Mutations in a nanobody designed against an Ead/Ea22-like family protein

The starting design was a 122-residue nanobody (VHH) directed at an Ead/Ea22-like family protein from Massilia horti; the target sequence may represent one domain of that protein. Every structure and binding outcome described here was computed rather than measured. Residues are numbered sequentially along each chain, not by an antibody scheme.

Target sequence: MNEISEKRLLEIESRANRATPAPWKSYVEGRDHTSGTSFIMTGTPEQRGGDIELSGATVADQDFIASARQDVVDLVNEVRRLRAMQNKV

Starting nanobody sequence: QVQLQESGGGLVQAGGSLRLSCAASGTLSIIVSMGWYRQAPGKEREFVATIRIRGSTKYADSVKGRFTISRDNAKNTVYLQMNSLKPEDTAVYYCAVTEFPPNDSWKLYTYWGQGTQVTVSS

The predicted pose of the binder on its target:
């Protein structure tokens, strides 16, 4: 498989746009704080969104999911940038 | 600095009720959660309950249905209503508050109270 289809790219982008906006940041009980459970913060400290709480997830799962919020957007943008360069030829 | 003051502990017969309070004061900024832990003699500290401002309320399995955590939005005070108390609930109960401190930081900091003794006699 050489390329993500344009249809698939649009589907990925659509899901990212419908989800709670960035930023997302992982906070792990016992690593980042005590007196609570682990969660993913959405929003900023000053303008909090709702917390995302995962049951059954490992620390690595939670860290990955939180980071993916921005990583997916960055990768979509990079694919579009590269495809735009190809079309200029 | 944040100071935590627990109150409401004491001696109670099995089946009885107590209400714990914890008032947070000092240089509070953005509170993320308020909660309760407990430690019985010779045992590790264990989670009891937490109320997360932008998330869910959580309870340890051993206290579900008997304990209720709540907070006073205006006073930075968290409560633990403990009903149907059992001898195994005997412990020192600690309040914990987690916040983003006043400086511009994404780092959480947790403050602990001194603890209040709860003793449940059979």
């Amino acid at each position: 498989m050489n390329e993500i289809s344009e249809k698939r790219l649009l589907e990925i982008e659509s899901r990212a746009n419908r989800a709670t906006p960035a930023p997302w940041k992982s906070y792990v009980e016992g690593r980042d704080h005590t007196s609570g459970t682990s969660f993913i913060m959405t929003g900023t400290p000053e303008q909090r969104g709702g917390d995302i709480e995962l049951s059954g997830a490992t620390v690595a799962d939670q860290d990955f999911i939180a980071s993916a919020r921005q990583d997916v957007v960055d990768l979509v943008n990079e694919v579009r940038r590269l495809r735009a360069m190809q079309n200029k030829v | 600095q944040v100071q935590l003051q627990e109150s409401g502990g004491g001696l109670v017969q099995a089946g009885g009720s107590l209400r714990l309070s914890c008032a947070a004061s000092g240089t509070l900024s953005i509170i993320v959660s308020m909660g309760w832990y407990r430690q019985a003699p010779g045992k590790e500290r264990e989670f009891v309950a937490t109320i997360r401002i932008r998330g869910s309320t959580k309870y340890a399995d051993s206290v579900k249905g008997r304990f209720t955590i709540s907070r006073d939005n205006a006073k930075n005070t968290v409560y633990l209503q403990m009903n149907s108390l059992k001898p195994e609930d005997t412990a020192v109960y600690y309040c914990a508050v987690t916040e983003f401190p006043p400086n511009d930081s994404w780092k959480l900091y947790t403050y602990w109270g001194q603890g209040t003794q709860v003793t449940v006699s059979s």

The nanobody sat across several strands and loops of the target. In CDR3, Phe100, Trp106 and Leu108 covered a largely nonpolar surface that included target Tyr27, Phe39, Met41 and Pro45, with Ile30 and Val32 of CDR1 alongside. In CDR2, Arg52 formed salt bridges with target Asp51 and Glu53, while Arg54 lay against target Arg48 and Gly49. The target loop from His33 to Thr37 met all of Tyr37, Thr50, Thr98, Thr110 and Trp112 on the nanobody. This design was the first lead, and each trial was built on, and compared with, the current lead.

1. As modelled, Thr98 to Val with Thr110 to Ser was a gain for binding. Position 98 exchanged a hydrogen bond to target Ser35 for packing against it. Thr110 had bonded to the backbone of target Thr34, whereas Ser110 bonded to the backbone and side chains of both Thr34 and Ser35. The smaller hydroxyl side chain may have fitted this polar loop better, although the two effects could not be separated. Both mutations were carried forward.

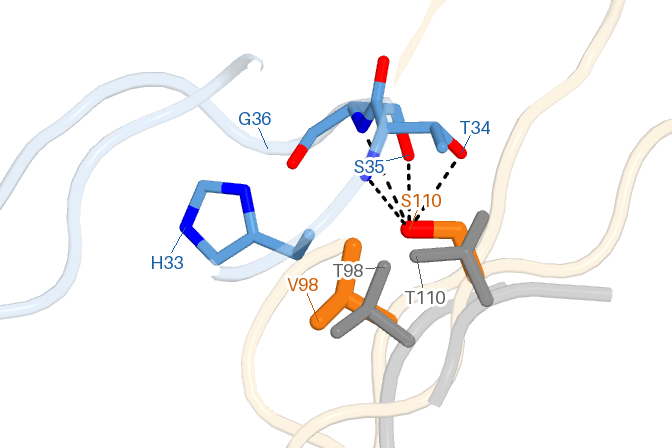
Thr98 to Val and Thr110 to Ser beside target His33 to Gly36, with old side chains gray, new ones orange and target residues blue. In every panel, a dashed line is a polar contact in that particular model; only those that persist from model to model count as bonds in the text.

2. The predicted outcome for Gly55 to Tyr with Ser56 to Gly, relative to the current lead, was a loss. Tyr55 gained packing on target Gly50 and Asp51 and a hydrogen bond to the Gly49 backbone, but position 56 gave up its bonds to target Glu53. The nanobody's Val32 and Arg52 also left target Phe39, suggesting that the altered CDR2 disturbed its neighbors. The pair was dropped.

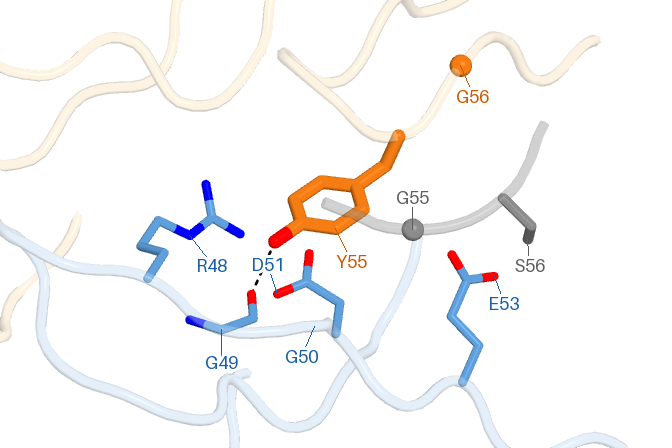
Gly55 to Tyr and Ser56 to Gly near target Gly49, Gly50, Asp51 and Glu53.

3. Arg54 to Asn was tried with Ser110 to Gly; binding dropped sharply in the prediction. No reliable docked arrangement emerged. Arg54 had hydrogen-bonded to the backbone of target Arg48, Gly49 and Asp51, and Ser110 to target Thr34 and Ser35. Shortening one side chain and removing the other may have loosened two separate anchors, and neither mutation was kept.

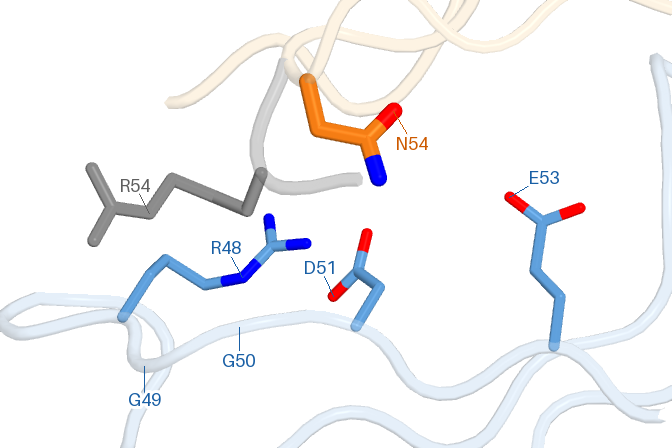
Arg54 to Asn, with target Arg48 to Asp51 and Glu53.

4. Following Arg52 to Tyr and Gly55 to Arg, the complex showed greatly impaired predicted binding. Tyr52 held only a hydrogen bond to the backbone of target Thr37, losing the packing on target Phe39 and the salt bridges to Asp51 and Glu53. Arg55 made its own bridge to target Glu53, but a charge moved along the loop was apparently no substitute. The lead stood.

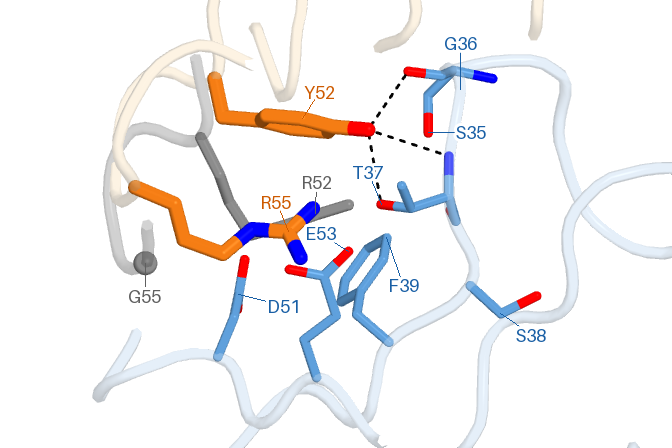
Arg52 to Tyr and Gly55 to Arg among target Thr37, Phe39, Asp51 and Glu53.

5. For Leu108 to Gln, the computed verdict was strongly unfavorable. Leu108 in CDR3 had packed among the rings of target Tyr27, His33 and Phe39, and the variant could not be placed with confidence. A polar amide probably paid too high a price for shedding water in this aromatic setting. Leucine was retained.

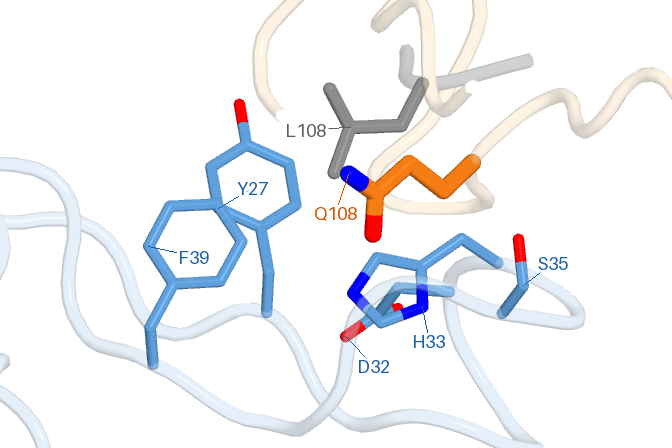
Leu108 to Gln, laid onto the earlier design's pose, with target Tyr27, His33 and Phe39.

6. In the model, Arg54 to Asp with Ala96 to Leu was a large loss for binding. Asp54 made no persistent contact where arginine had followed the target backbone, and its charge may have been unwelcome near target Asp51. Ala96 had only grazed target Ser35, whereas Leu96 packed on Thr34, but the nanobody's Val32 lost target Phe39. Both mutations were discarded.

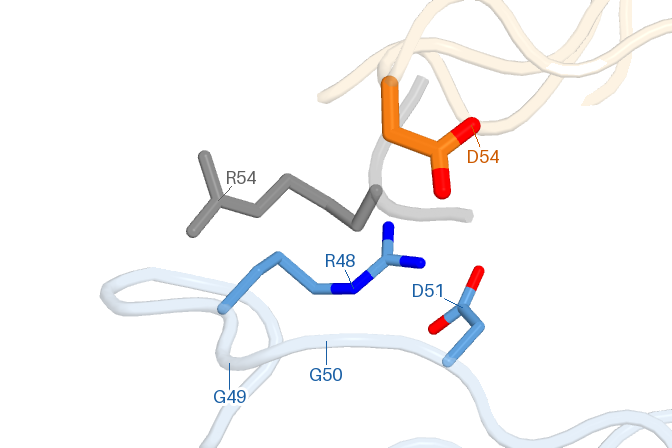
Arg54 to Asp beside target Arg48, Gly49, Gly50 and Asp51.

7. Against the current lead, the predicted result of Ile30 to Tyr with Val32 to Glu was a heavy loss. Tyr30 did not maintain the contact with target Pro45. Glu32 traded packing on target Phe39 for a salt bridge to Arg48, which also brought it near the like charge of target Asp51. The nanobody's Arg52 lost several contacts too, so the new bridge probably cost more than it returned. The lead was unchanged.

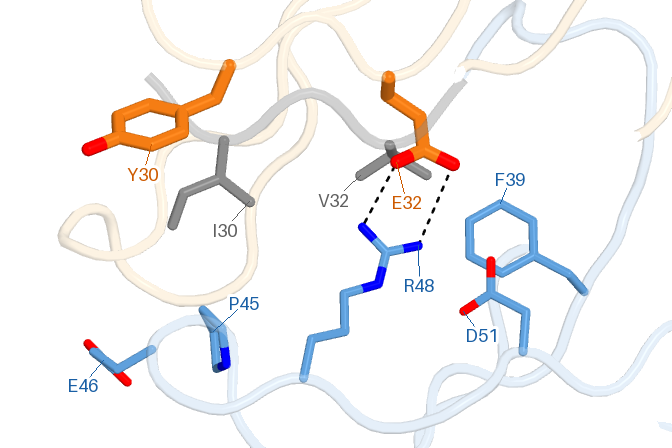
Ile30 to Tyr and Val32 to Glu, with target Phe39, Pro45, Arg48 and Asp51.

8. Phe100 to Tyr was tested alone; modelled binding fell. The ring still packed on target Met41 and Pro45 but no longer on Tyr27, and the nanobody's Trp106 lost target Met41 and Thr44. The added hydroxyl seems to have been poorly accommodated on this nonpolar patch, and it was not adopted.

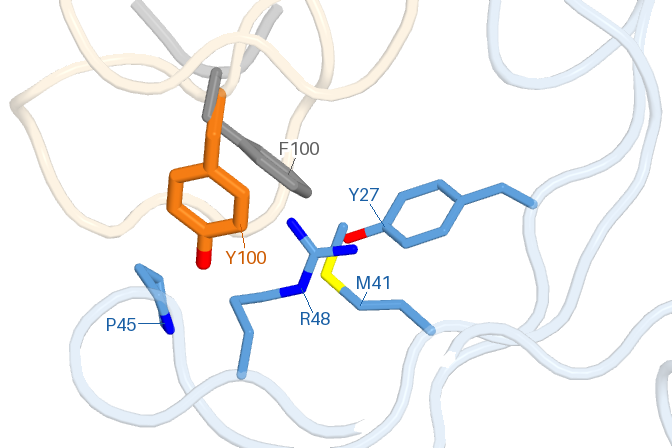
Phe100 to Tyr near target Tyr27, Met41, Pro45 and Arg48.

9. After Ser33 to Lys and Thr50 to Val, the complex showed severely impaired binding in the prediction. No dependable pose was found. The original residues had only brushed target Gly36 and Thr37, respectively, so lost contacts explain little. A long, charged lysine may have crowded that loop, but it was never tested alone. Neither mutation went forward.

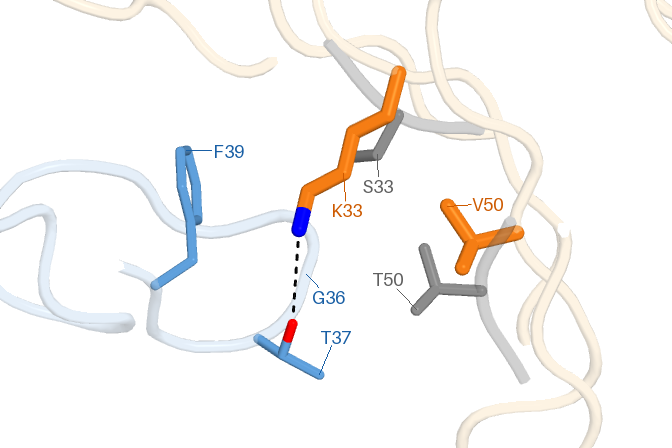
Ser33 to Lys and Thr50 to Val, with target Gly36, Thr37 and Phe39.

10. Turning to Ile31 to Tyr with Ser110 to Asn, the predicted verdict was very unfavorable. Position 31 remained at the margin of target Arg48. Asn110 kept a hydrogen bond to the backbone of target Thr34 but lost serine's other bonds to that loop, and the nanobody's Arg52 lost packing on target Asp51 and Glu53. The larger residues may have shifted the nanobody's seating, and both were set aside.

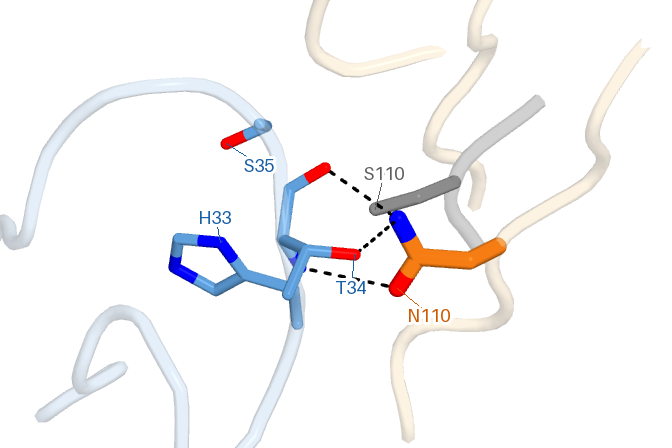
Ser110 to Asn beside target His33, Thr34 and Ser35.

11. By the calculation, Ile30 to Asn with Thr50 to Met was a gain for binding. Asn30 replaced packing on target Pro45 with a hydrogen bond to its backbone, and Met50 packed on target Gly36 and Thr37, where threonine had made little contact. The nanobody's Ile31 gained a backbone hydrogen bond to target Arg48. Together these apparently outweighed the loss of Ser56's bonds to target Glu53, and the pair entered the lead.

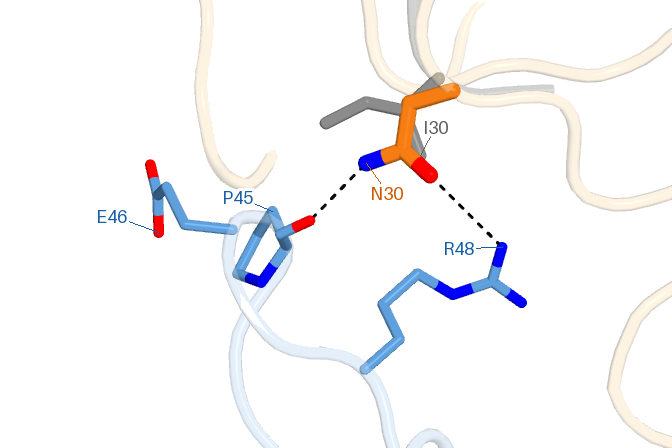
Ile30 to Asn, with target Pro45, Glu46 and Arg48.

12. The computed outcome for Arg54 to Glu with Phe100 to Glu, compared with the current lead, was a large loss. The prediction settled on no convincing complex. One acid replaced the arginine lying along target Arg48 to Asp51, and the other replaced a ring covering target Tyr27, Met41 and Pro45. Charge repulsion at the first site or charge burial at the second could have been responsible. Neither was retained.

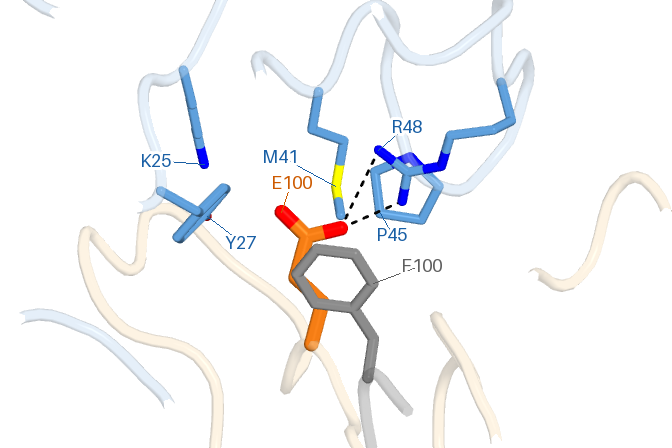
Phe100 to Glu near target Tyr27, Met41, Pro45 and Arg48.

13. Met50 to Asn was tried with Ser56 to Thr; predicted binding held steady. Asn50 packed on target Gly36 and Thr37 as methionine had, and Thr56, like the serine, scarcely reached target Glu53. Contact at position 50 therefore did not seem to require a hydrophobic side chain. The lead kept Met50 and Ser56.

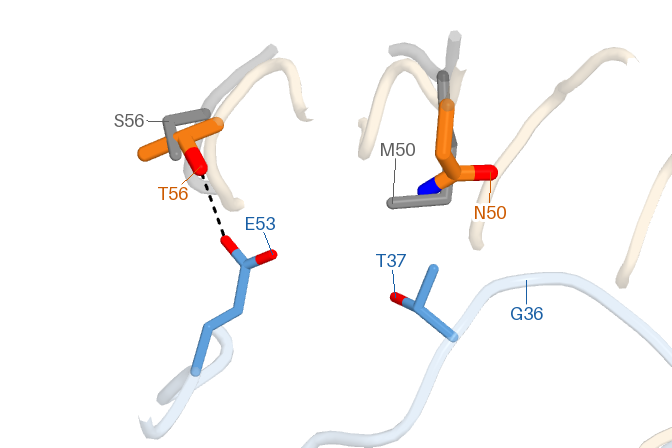
Met50 to Asn and Ser56 to Thr, with target Gly36, Thr37 and Glu53.

14. With Val32 to Lys, the modelled complex showed greatly impaired binding. Lys32 still packed on target Phe39 and added a salt bridge to Asp51, but the nanobody's Ile31 lost its bond to target Arg48, and Arg52 its bond to target Gly36. Both charges had now appeared here in poorer designs, suggesting that a compact nonpolar residue suited the site. Valine stayed.

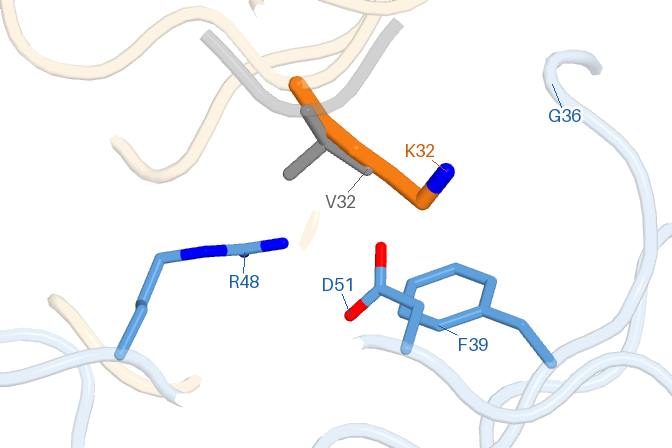
Val32 to Lys beside target Phe39, Arg48 and Asp51.

15. For Arg52 to Tyr on its own, the modelled verdict was strongly unfavorable. Tyr52 packed on target Thr37 and Phe39 and bonded to the Thr37 backbone, but the salt bridges to target Asp51 and Glu53 disappeared. Aromatic packing evidently could not replace a positive charge facing two acids, and this mutation may have sufficed to explain trial 4. Arginine was kept.

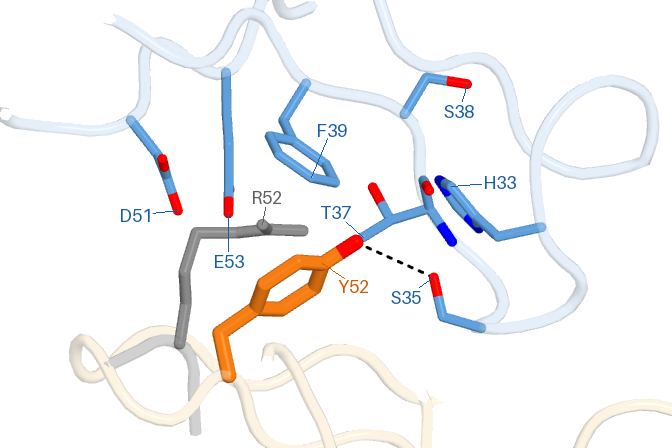
Arg52 to Tyr among target Thr37, Phe39, Asp51 and Glu53.

16. As predicted by the model, Phe100 to Ile was a gain for binding. Ile100 kept target Met41 and Pro45 while giving up Tyr27 and Arg48. Elsewhere in CDR3, Pro102 reached target Glu46 and Trp106 regained target Pro23. Since both isoleucine and tyrosine lost target Tyr27, that contact did not explain their opposite outcomes; the smaller, wholly nonpolar residue may have let the loop settle better. It joined the lead.

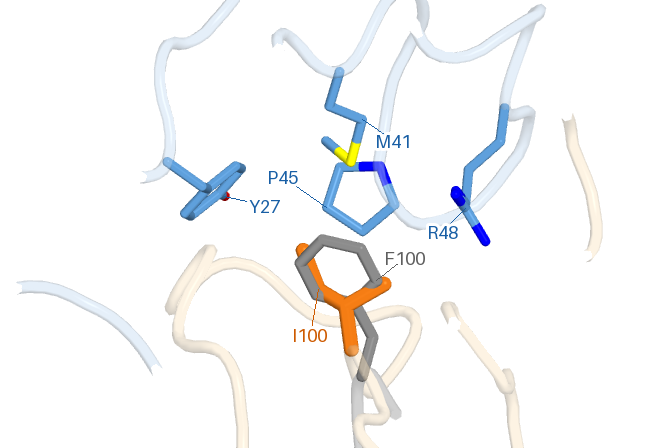
Phe100 to Ile, with target Tyr27, Met41, Pro45 and Arg48.

17. Relative to the current lead, the predicted outcome for Ile31 to Pro with Arg52 to Gly was a severe loss. The nanobody no longer had a well-defined placement. Glycine removed the side chain that bridged target Asp51 and Glu53, probably the main cause given trial 15. Proline may also have distorted the backbone that bonded to target Arg48. Both were discarded.

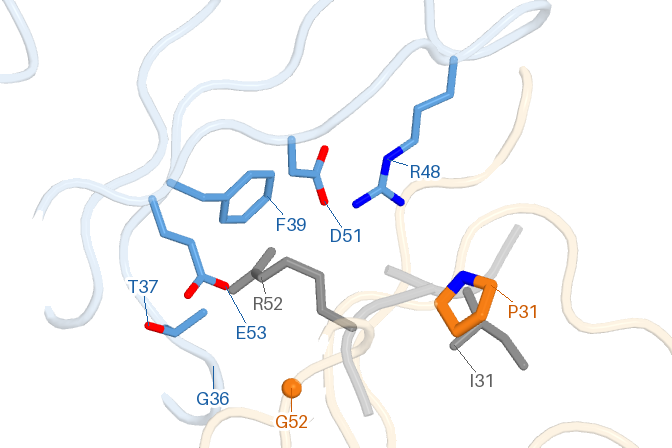
Ile31 to Pro and Arg52 to Gly near target Phe39, Arg48, Asp51 and Glu53.

18. Lys58 to Ser was tried with Pro102 to Ile; computed binding dropped steeply. Ser58 lost the salt bridge to target Glu53, while Ile102 packed on target Glu46 as proline had. The nanobody's Arg52 also lost target Gly36 and Phe39. The missing charge, a less rigid CDR3, or both may have been at fault, and the lead was left as it was.

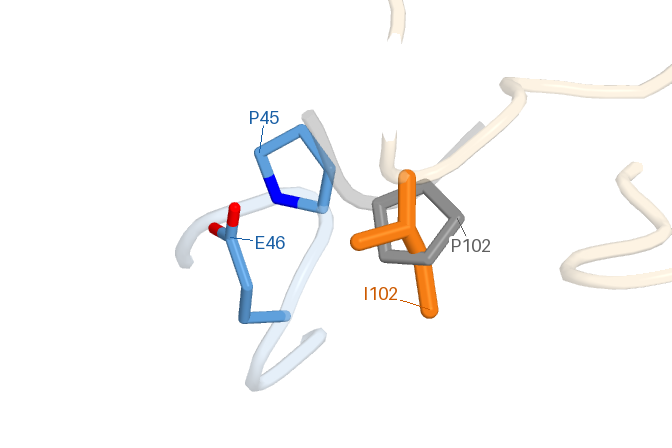
Pro102 to Ile beside target Pro45 and Glu46.

The best design overall was that of trial 16, carrying Ile30 to Asn, Thr50 to Met, Thr98 to Val, Phe100 to Ile and Thr110 to Ser. It was predicted to bind far better than the starting design, and its interface was modelled with confidence.

Final nanobody sequence: QVQLQESGGGLVQAGGSLRLSCAASGTLSNIVSMGWYRQAPGKEREFVAMIRIRGSTKYADSVKGRFTISRDNAKNTVYLQMNSLKPEDTAVYYCAVVEIPPNDSWKLYSYWGQGTQVTVSS

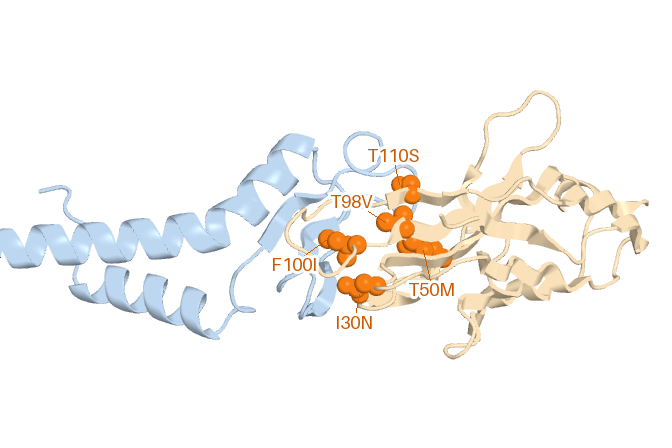
The whole final complex, with the target pale blue, the nanobody pale orange and side chains that differ from the start as orange spheres.

The predictions favored a binder that met three parts of this target with different chemistry. The acidic pair, target Asp51 and Glu53, called for arginine at nanobody position 52, supported by Lys58. Arg54 followed the adjacent target backbone, and every design replacing it fared much worse, although each carried a second mutation.

The surface formed by target Tyr27, Phe39, Met41 and Pro45 favored nonpolar side chains: valine at nanobody position 32, leucine at 108 and isoleucine at 100, beside Trp106, which made broad contact but was never varied. The polar target loop around Thr34 appeared to suit a small hydroxyl at nanobody position 110, with Val98, Tyr37 and Trp112 around it. Asn30 offered a hydrogen bond to the target backbone, and position 50 appeared to accept methionine or asparagine.

The predictions argued against removing the positive charges of CDR2, placing polar or charged groups at nanobody positions 32, 100 or 108, and adding a salt bridge at the expense of neighboring contacts.